The starting design was a 119-residue nanobody, modelled against an antibiotic biosynthesis monooxygenase from Pseudomonadota.

Target sequence: MAAGVILEVKAKPGTGDELVAFFRSILPETRAHDGCTSVETLRNSDDPDLVVVVEVWESREQYEKYLAWQRDRGTSARLIGRLAESPSIRHFELTDA

Starting nanobody: EVQLVESGGGVVQPGGSLRLSCAASGFTGIIDIMYWYRQAAGIERELIASIYRDGTTKYVDSVKGRFTISRDNSENTMYLQMNSLRAEDTGLYYCAAEEKNRYETRWYWGQGTLVTVSS

Residues are numbered sequentially along each chain, not by an antibody scheme. The binder's CDR3 loop ran alongside a target strand and the loop leading into it, with Tyr103, Thr105 and Trp107 pairing backbone to backbone with the target's His91, Ile89 and Pro87. On a target helix, Arg71 met the binder's Ile33, Tyr35 and Glu98. The framework took part too: Trp109 lay against target Ile80 and the nearby loop, and Glu44 formed a salt bridge with target Arg82.

Each mutant was built on the best design so far, called the template. The structures and binding effects described here may be plausible, but all were computed and none was measured.

The first mutant combined lysine in place of Arg102 with arginine in place of Tyr108, both in CDR3. Arg102 had grazed target Arg60, and Tyr108 had rested against target Ser86. With these edits in place, the binder was predicted to underperform the template. It had no reliable pose, and neither edit could be blamed separately.

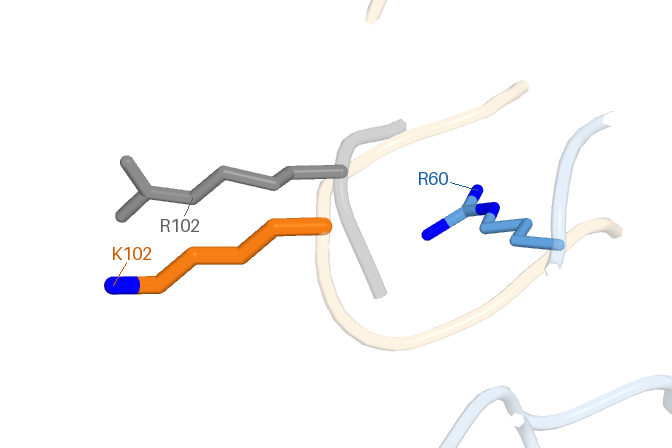
Lysine in place of Arg102 near target Arg60, with the old side chain gray, the new one orange and the target blue. Only one of the repeated predictions is pictured each time, with dashes for its possible hydrogen bonds; the description keeps to bonds found in a majority of the models.

In CDR2 came tyrosine in place of Lys58, which had formed a salt bridge with target Asp72. Predicted affinity fell far below the template's, and the binder's placement became uncertain. A neutral ring cannot supply lysine's positive charge, so losing the salt bridge was the likely cause.

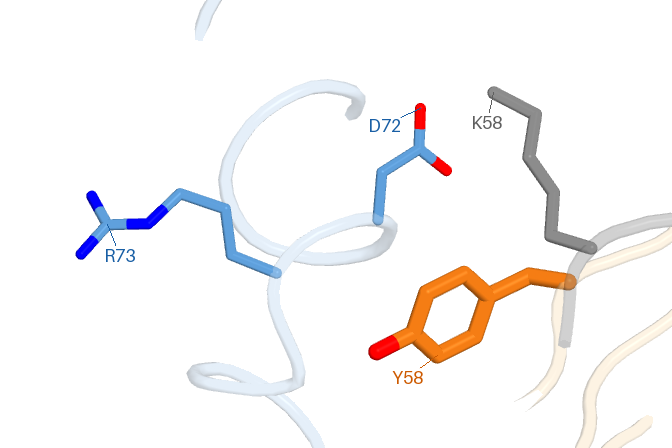
Tyrosine in place of Lys58, with target Asp72 and Arg73.

Next was isoleucine in place of Trp107, whose large ring had touched the target's Leu67, Ile80, Pro87 and Ile89. The binder bearing this edit was predicted to engage the target more tightly, and it became the template. Isoleucine kept the Ile80 and Pro87 contacts and a backbone hydrogen bond to target Ser86, while binder Tyr37 gained contact with Ile80. A smaller hydrophobic side chain may have let the framework settle closer.

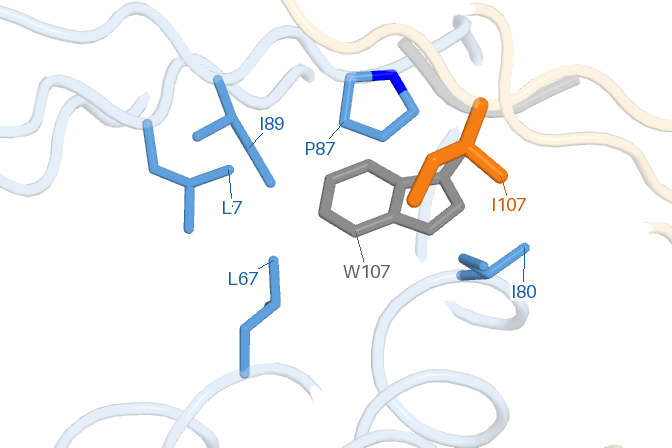
Isoleucine in place of Trp107, among target Leu7, Leu67, Ile80, Pro87 and Ile89.

Leucine in place of Tyr108 changed the side chain lying against target Ser86. With leucine there, the binder roughly matched the template in predicted binding, and the edit was not kept. Leucine only brushed Ser86, while binder Ile107 gained a backbone hydrogen bond with target Pro87. The aromatic ring seemed dispensable.

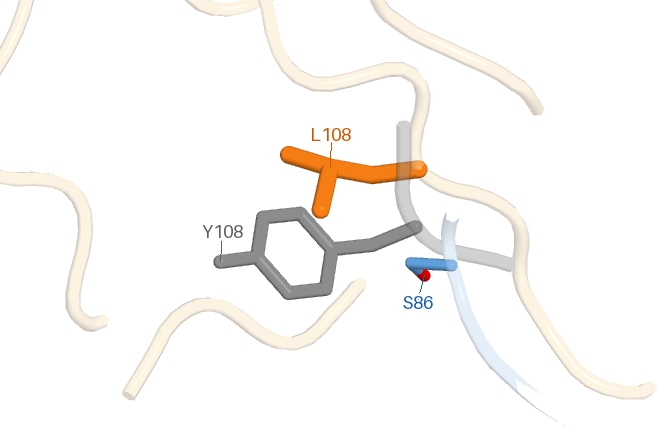
Leucine in place of Tyr108, beside target Ser86.

Another mutant carried serine in place of Thr105, the CDR3 residue paired with the backbone of target Ile89. Computed affinity dropped sharply relative to the template, and no dependable pose emerged. Serine has the same backbone groups but lacks threonine's methyl, which may have helped with local shape or packing.

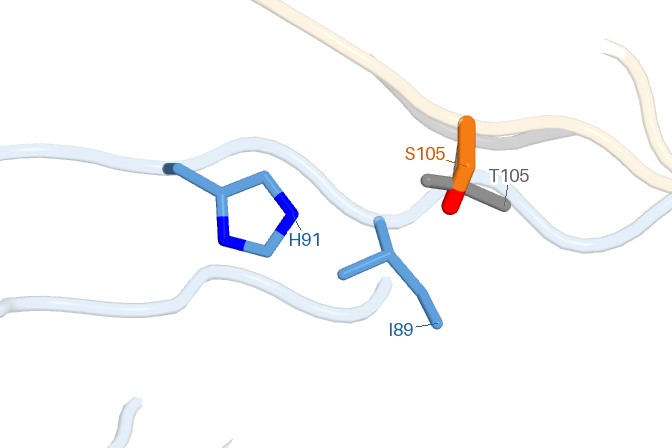
Serine in place of Thr105, with target Ile89 and His91.

Valine in place of Ile107 trimmed one carbon from the side chain touching target Ile80 and Pro87. This binder was expected to engage the target less tightly than the template did. Both contacts and the backbone bond to target Ser86 survived, so they offered no explanation, though valine perhaps filled the space less well.

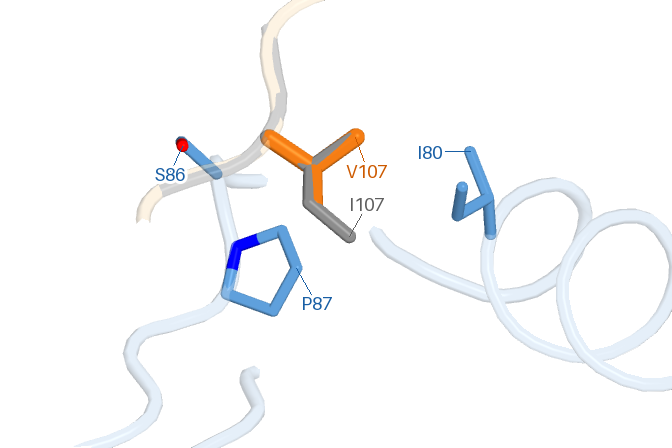
Valine in place of Ile107, with target Ile80, Ser86 and Pro87.

Tyrosine in place of Ile107 brought a ring to the same patch on target Ile80 and Pro87. With it in place, the modelled binder underperformed the template. Tyrosine held those contacts and added a backbone bond with Pro87, but binder Glu104 lost a hydrogen bond to target Ser88. As with tryptophan, the ring may have been an awkward fit.

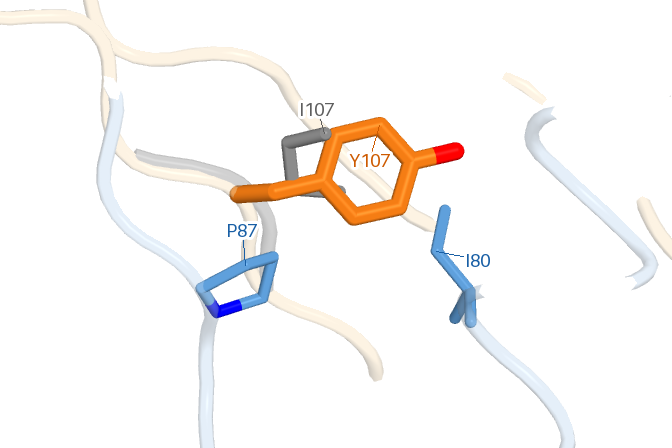
Tyrosine in place of Ile107, with target Ile80 and Pro87.

One position back came isoleucine in place of Arg106, which had only skimmed the target's Ser86, Pro87 and Ser88. Predicted affinity decreased relative to the template. Isoleucine still grazed Ser86 and Pro87, and binder Ile107 gained a backbone bond with Pro87. These small shifts did not account for the decline.

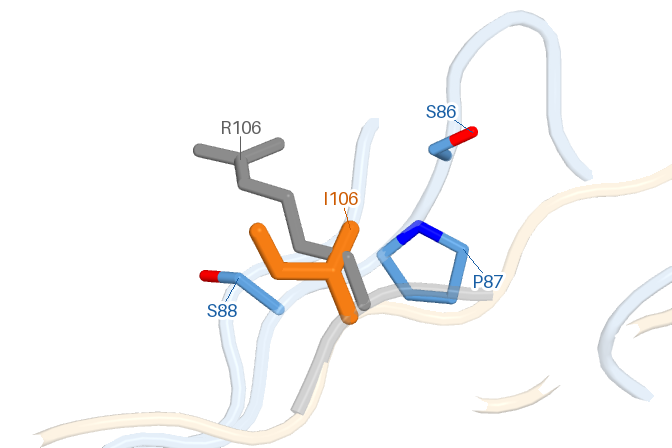
Isoleucine in place of Arg106, near target Ser86, Pro87 and Ser88.

Tryptophan in place of Thr105 revisited the backbone pairing with target Ile89. The binder bearing it was predicted to hold the target far less tightly than the template did, and it could not be placed with confidence. The rigid double ring may have been hard to accommodate between closely paired strands.

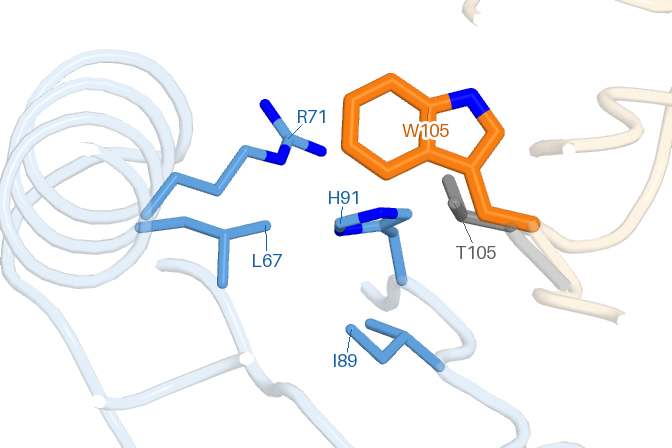
Tryptophan in place of Thr105, with target Leu67, Arg71, Ile89 and His91.

In CDR2, glutamate in place of Tyr52 changed a residue in light contact with target Arg71 and Asp72. With this edit, the binder fell short of the template in the predictions. Glutamate found no lasting partner, and binder Tyr37 lost touch with target Ile80, although binder Ile107 gained the backbone bond with target Pro87. Any attraction to Arg71 may have been offset by the negative Asp72.

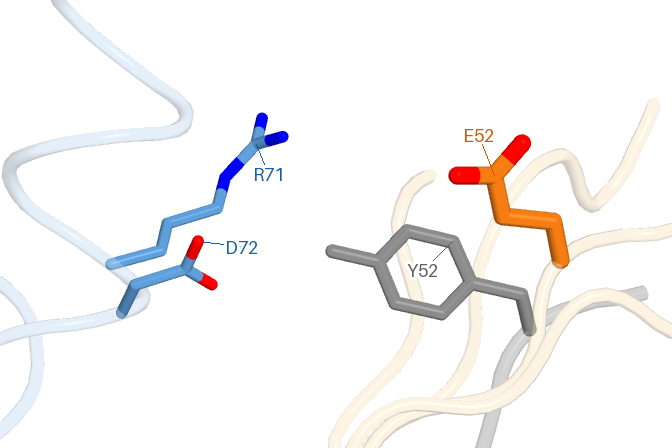
Glutamate in place of Tyr52, near target Arg71 and Asp72.

Then came isoleucine in place of Thr105, again opposite target Ile89. Modelled affinity was much lower than the template's, with no trustworthy pose. Isoleucine branches next to the backbone as threonine does, and both suit strands, so strand preference alone was apparently not enough.

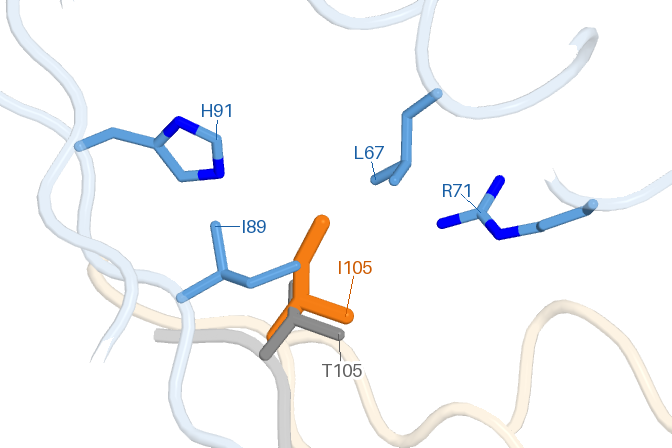
Isoleucine in place of Thr105, with target Leu67, Arg71, Ile89 and His91.

Lysine in place of Ile107 altered the contact with target Ile80 and Pro87. The resulting binder was predicted to engage far more weakly than the template. Its pose was unresolved, but a likely reason was the cost of pulling a charge out of water and onto a hydrophobic surface.

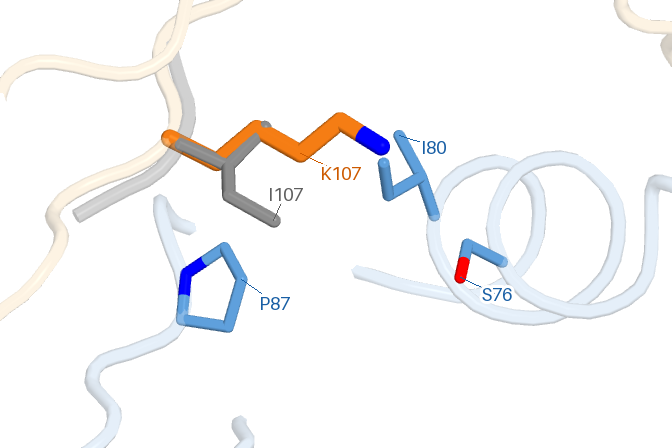
Lysine in place of Ile107, laid onto the earlier design's pose, with target Ser76, Ile80 and Pro87.

The next mutant had arginine in place of Thr105, the backbone partner of target Ile89. With arginine in place, the binder was predicted to do about as well as the template, which stayed unchanged. Arginine preserved the pairing and lay against target Leu67 and Ile89, but came close to the positive target Arg71. Packing by its flexible chain may have balanced that repulsion. Size alone could not explain this position.

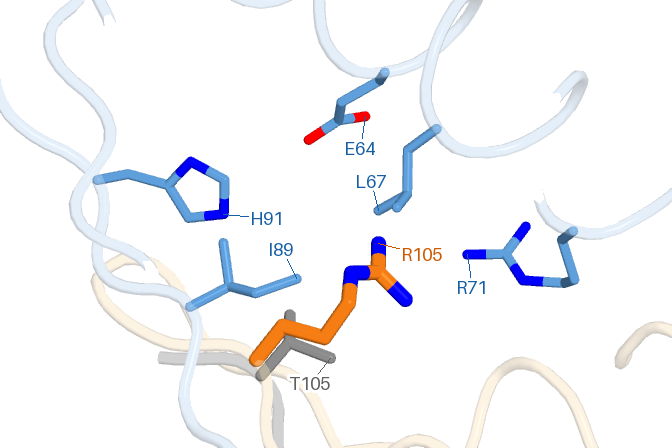
Arginine in place of Thr105, with target Glu64, Leu67, Arg71, Ile89 and His91.

In CDR1, leucine in place of Ile33 reshaped a side chain resting on target Arg71. Computed affinity roughly matched the template's, and the edit was left behind. Leucine kept that contact, while binder Tyr35 lost its own with Arg71. Either isomer seemed adequate here.

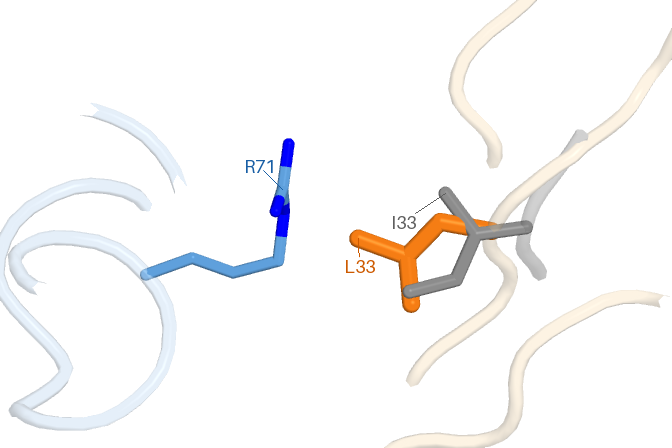
Leucine in place of Ile33, beside target Arg71.

Glutamate in place of Arg106 reversed the charge of the residue brushing target Ser86, Pro87 and Ser88. This binder was expected to engage the target much less tightly than the template did, and it had no convincing pose. Together with the milder loss from isoleucine, this suggested that positive charge helped here, although the contacts showed no acidic partner on the target.

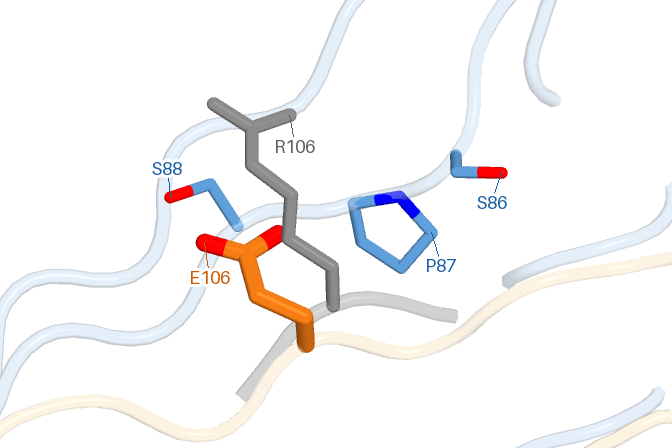
Glutamate in place of Arg106, near target Ser86, Pro87 and Ser88.

Glutamate in place of Tyr108 put an acid where the ring had leaned on target Ser86. With this edit, the binder was predicted to outperform the template, and replaced it. Glu108 formed a hydrogen bond with Ser86. Binder Asn101 gained a backbone bond to target Arg60, and binder Thr105 gained packing with target Ile89 and a backbone bond to target His91. In exchange, binder Glu104 lost its bond to target Ser88, and binder Ile107 lost contact with target Ile80 and Pro87. A polar partner probably suited the serine, and CDR3 appeared to have resettled.

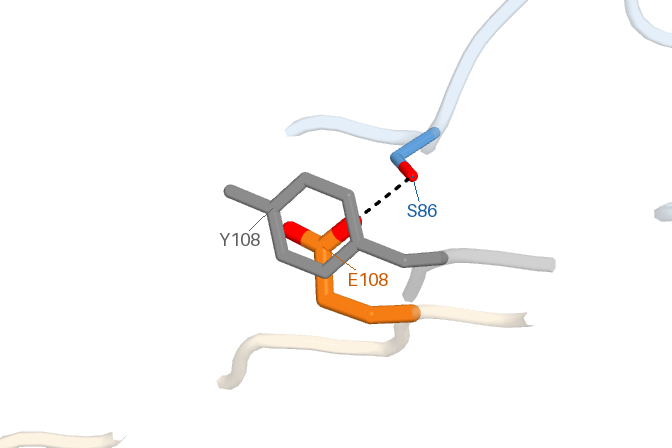
Glutamate in place of Tyr108, beside target Ser86.

Back in CDR1 came isoleucine in place of Tyr35, which had pressed against target Arg71. Predicted affinity increased relative to the template, and the edit was carried forward. Isoleucine maintained the contact, while binder Arg45 moved near target Lys12, a meeting of like charges that would hardly explain a gain. A compact side chain may simply have fitted better beside Arg71.

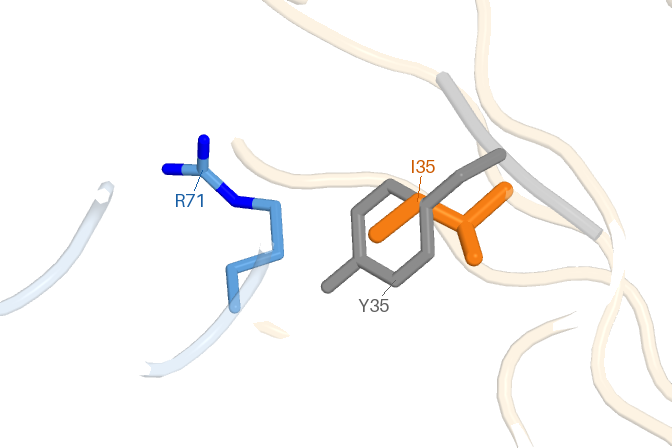
Isoleucine in place of Tyr35, beside target Arg71.

A double mutant combined aspartate in place of Tyr52 with arginine in place of Tyr103. In this template, Tyr52 had a hydrogen bond to target Arg71, and Tyr103 paired with the backbone of target His91. The binder bearing both edits was predicted to engage more tightly, and it became the template. Asp52 made no steady target contact, Arg103 kept the pairing, and binder Leu47 shifted from target Asp72 to Arg71. The contacts did not explain the gain, and neither edit was tested alone.

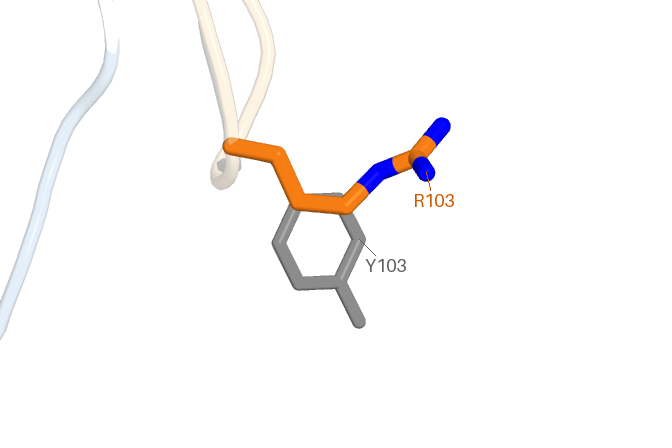
Arginine in place of Tyr103, with no target residue close enough to be drawn.

Tryptophan in place of Ile35 again changed a side chain touching target Arg71. With it in place, the modelled binder underperformed the template by a wide margin and could not be positioned reliably. Crowding was a plausible cause, consistent with isoleucine having beaten tyrosine here.

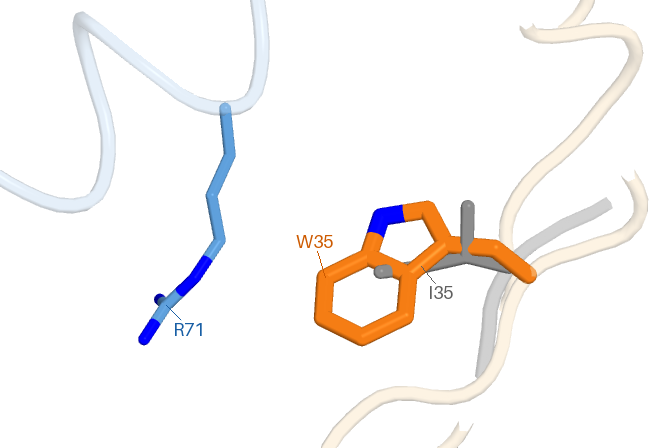
Tryptophan in place of Ile35, beside target Arg71.

The best design overall carried isoleucine in place of Tyr35, aspartate in place of Tyr52, arginine in place of Tyr103, isoleucine in place of Trp107 and glutamate in place of Tyr108. It was predicted to bind far better than the starting design, with a confidently modelled interface.

Final nanobody: EVQLVESGGGVVQPGGSLRLSCAASGFTGIIDIMIWYRQAAGIERELIASIDRDGTTKYVDSVKGRFTISRDNSENTMYLQMNSLRAEDTGLYYCAAEEKNRRETRIEWGQGTLVTVSS

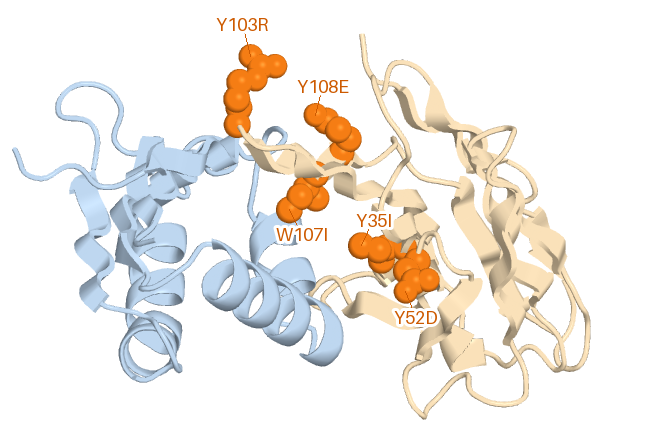
The whole final complex, with the target pale blue, the binder pale orange and the side chains that differ from the start as orange spheres.

The predictions favored a binder whose CDR3 backbone paired with the target strand at Ile89 and His91, through binder positions 105 and 103. Position 105 accepted threonine or arginine, but not serine, isoleucine or tryptophan. Arginine did best at 106, where an acid was especially costly. Position 107 preferred isoleucine, which ended up against target Ile89, to valine, aromatic rings or lysine. At 108, glutamate supplied a hydrogen bond to target Ser86.

Along the target's helices, the predictions favored flanking Arg71 with medium-sized aliphatic side chains at binder positions 33 and 35, and keeping binder Lys58 opposite target Asp72. The binder's Asp52 and Arg103 were supported only as a pair. Other contacts were never tested by an edit: binder Glu98 formed a salt bridge with target Arg71, binder Glu44 did so with target Arg78 and Arg82, and the framework's Tyr37, Arg45 and Trp109 covered target Ile80. The main things to avoid, as modelled, were bulky rings at 35 and 107, lysine at 107, and the loss of the positive residues at 58 and 106.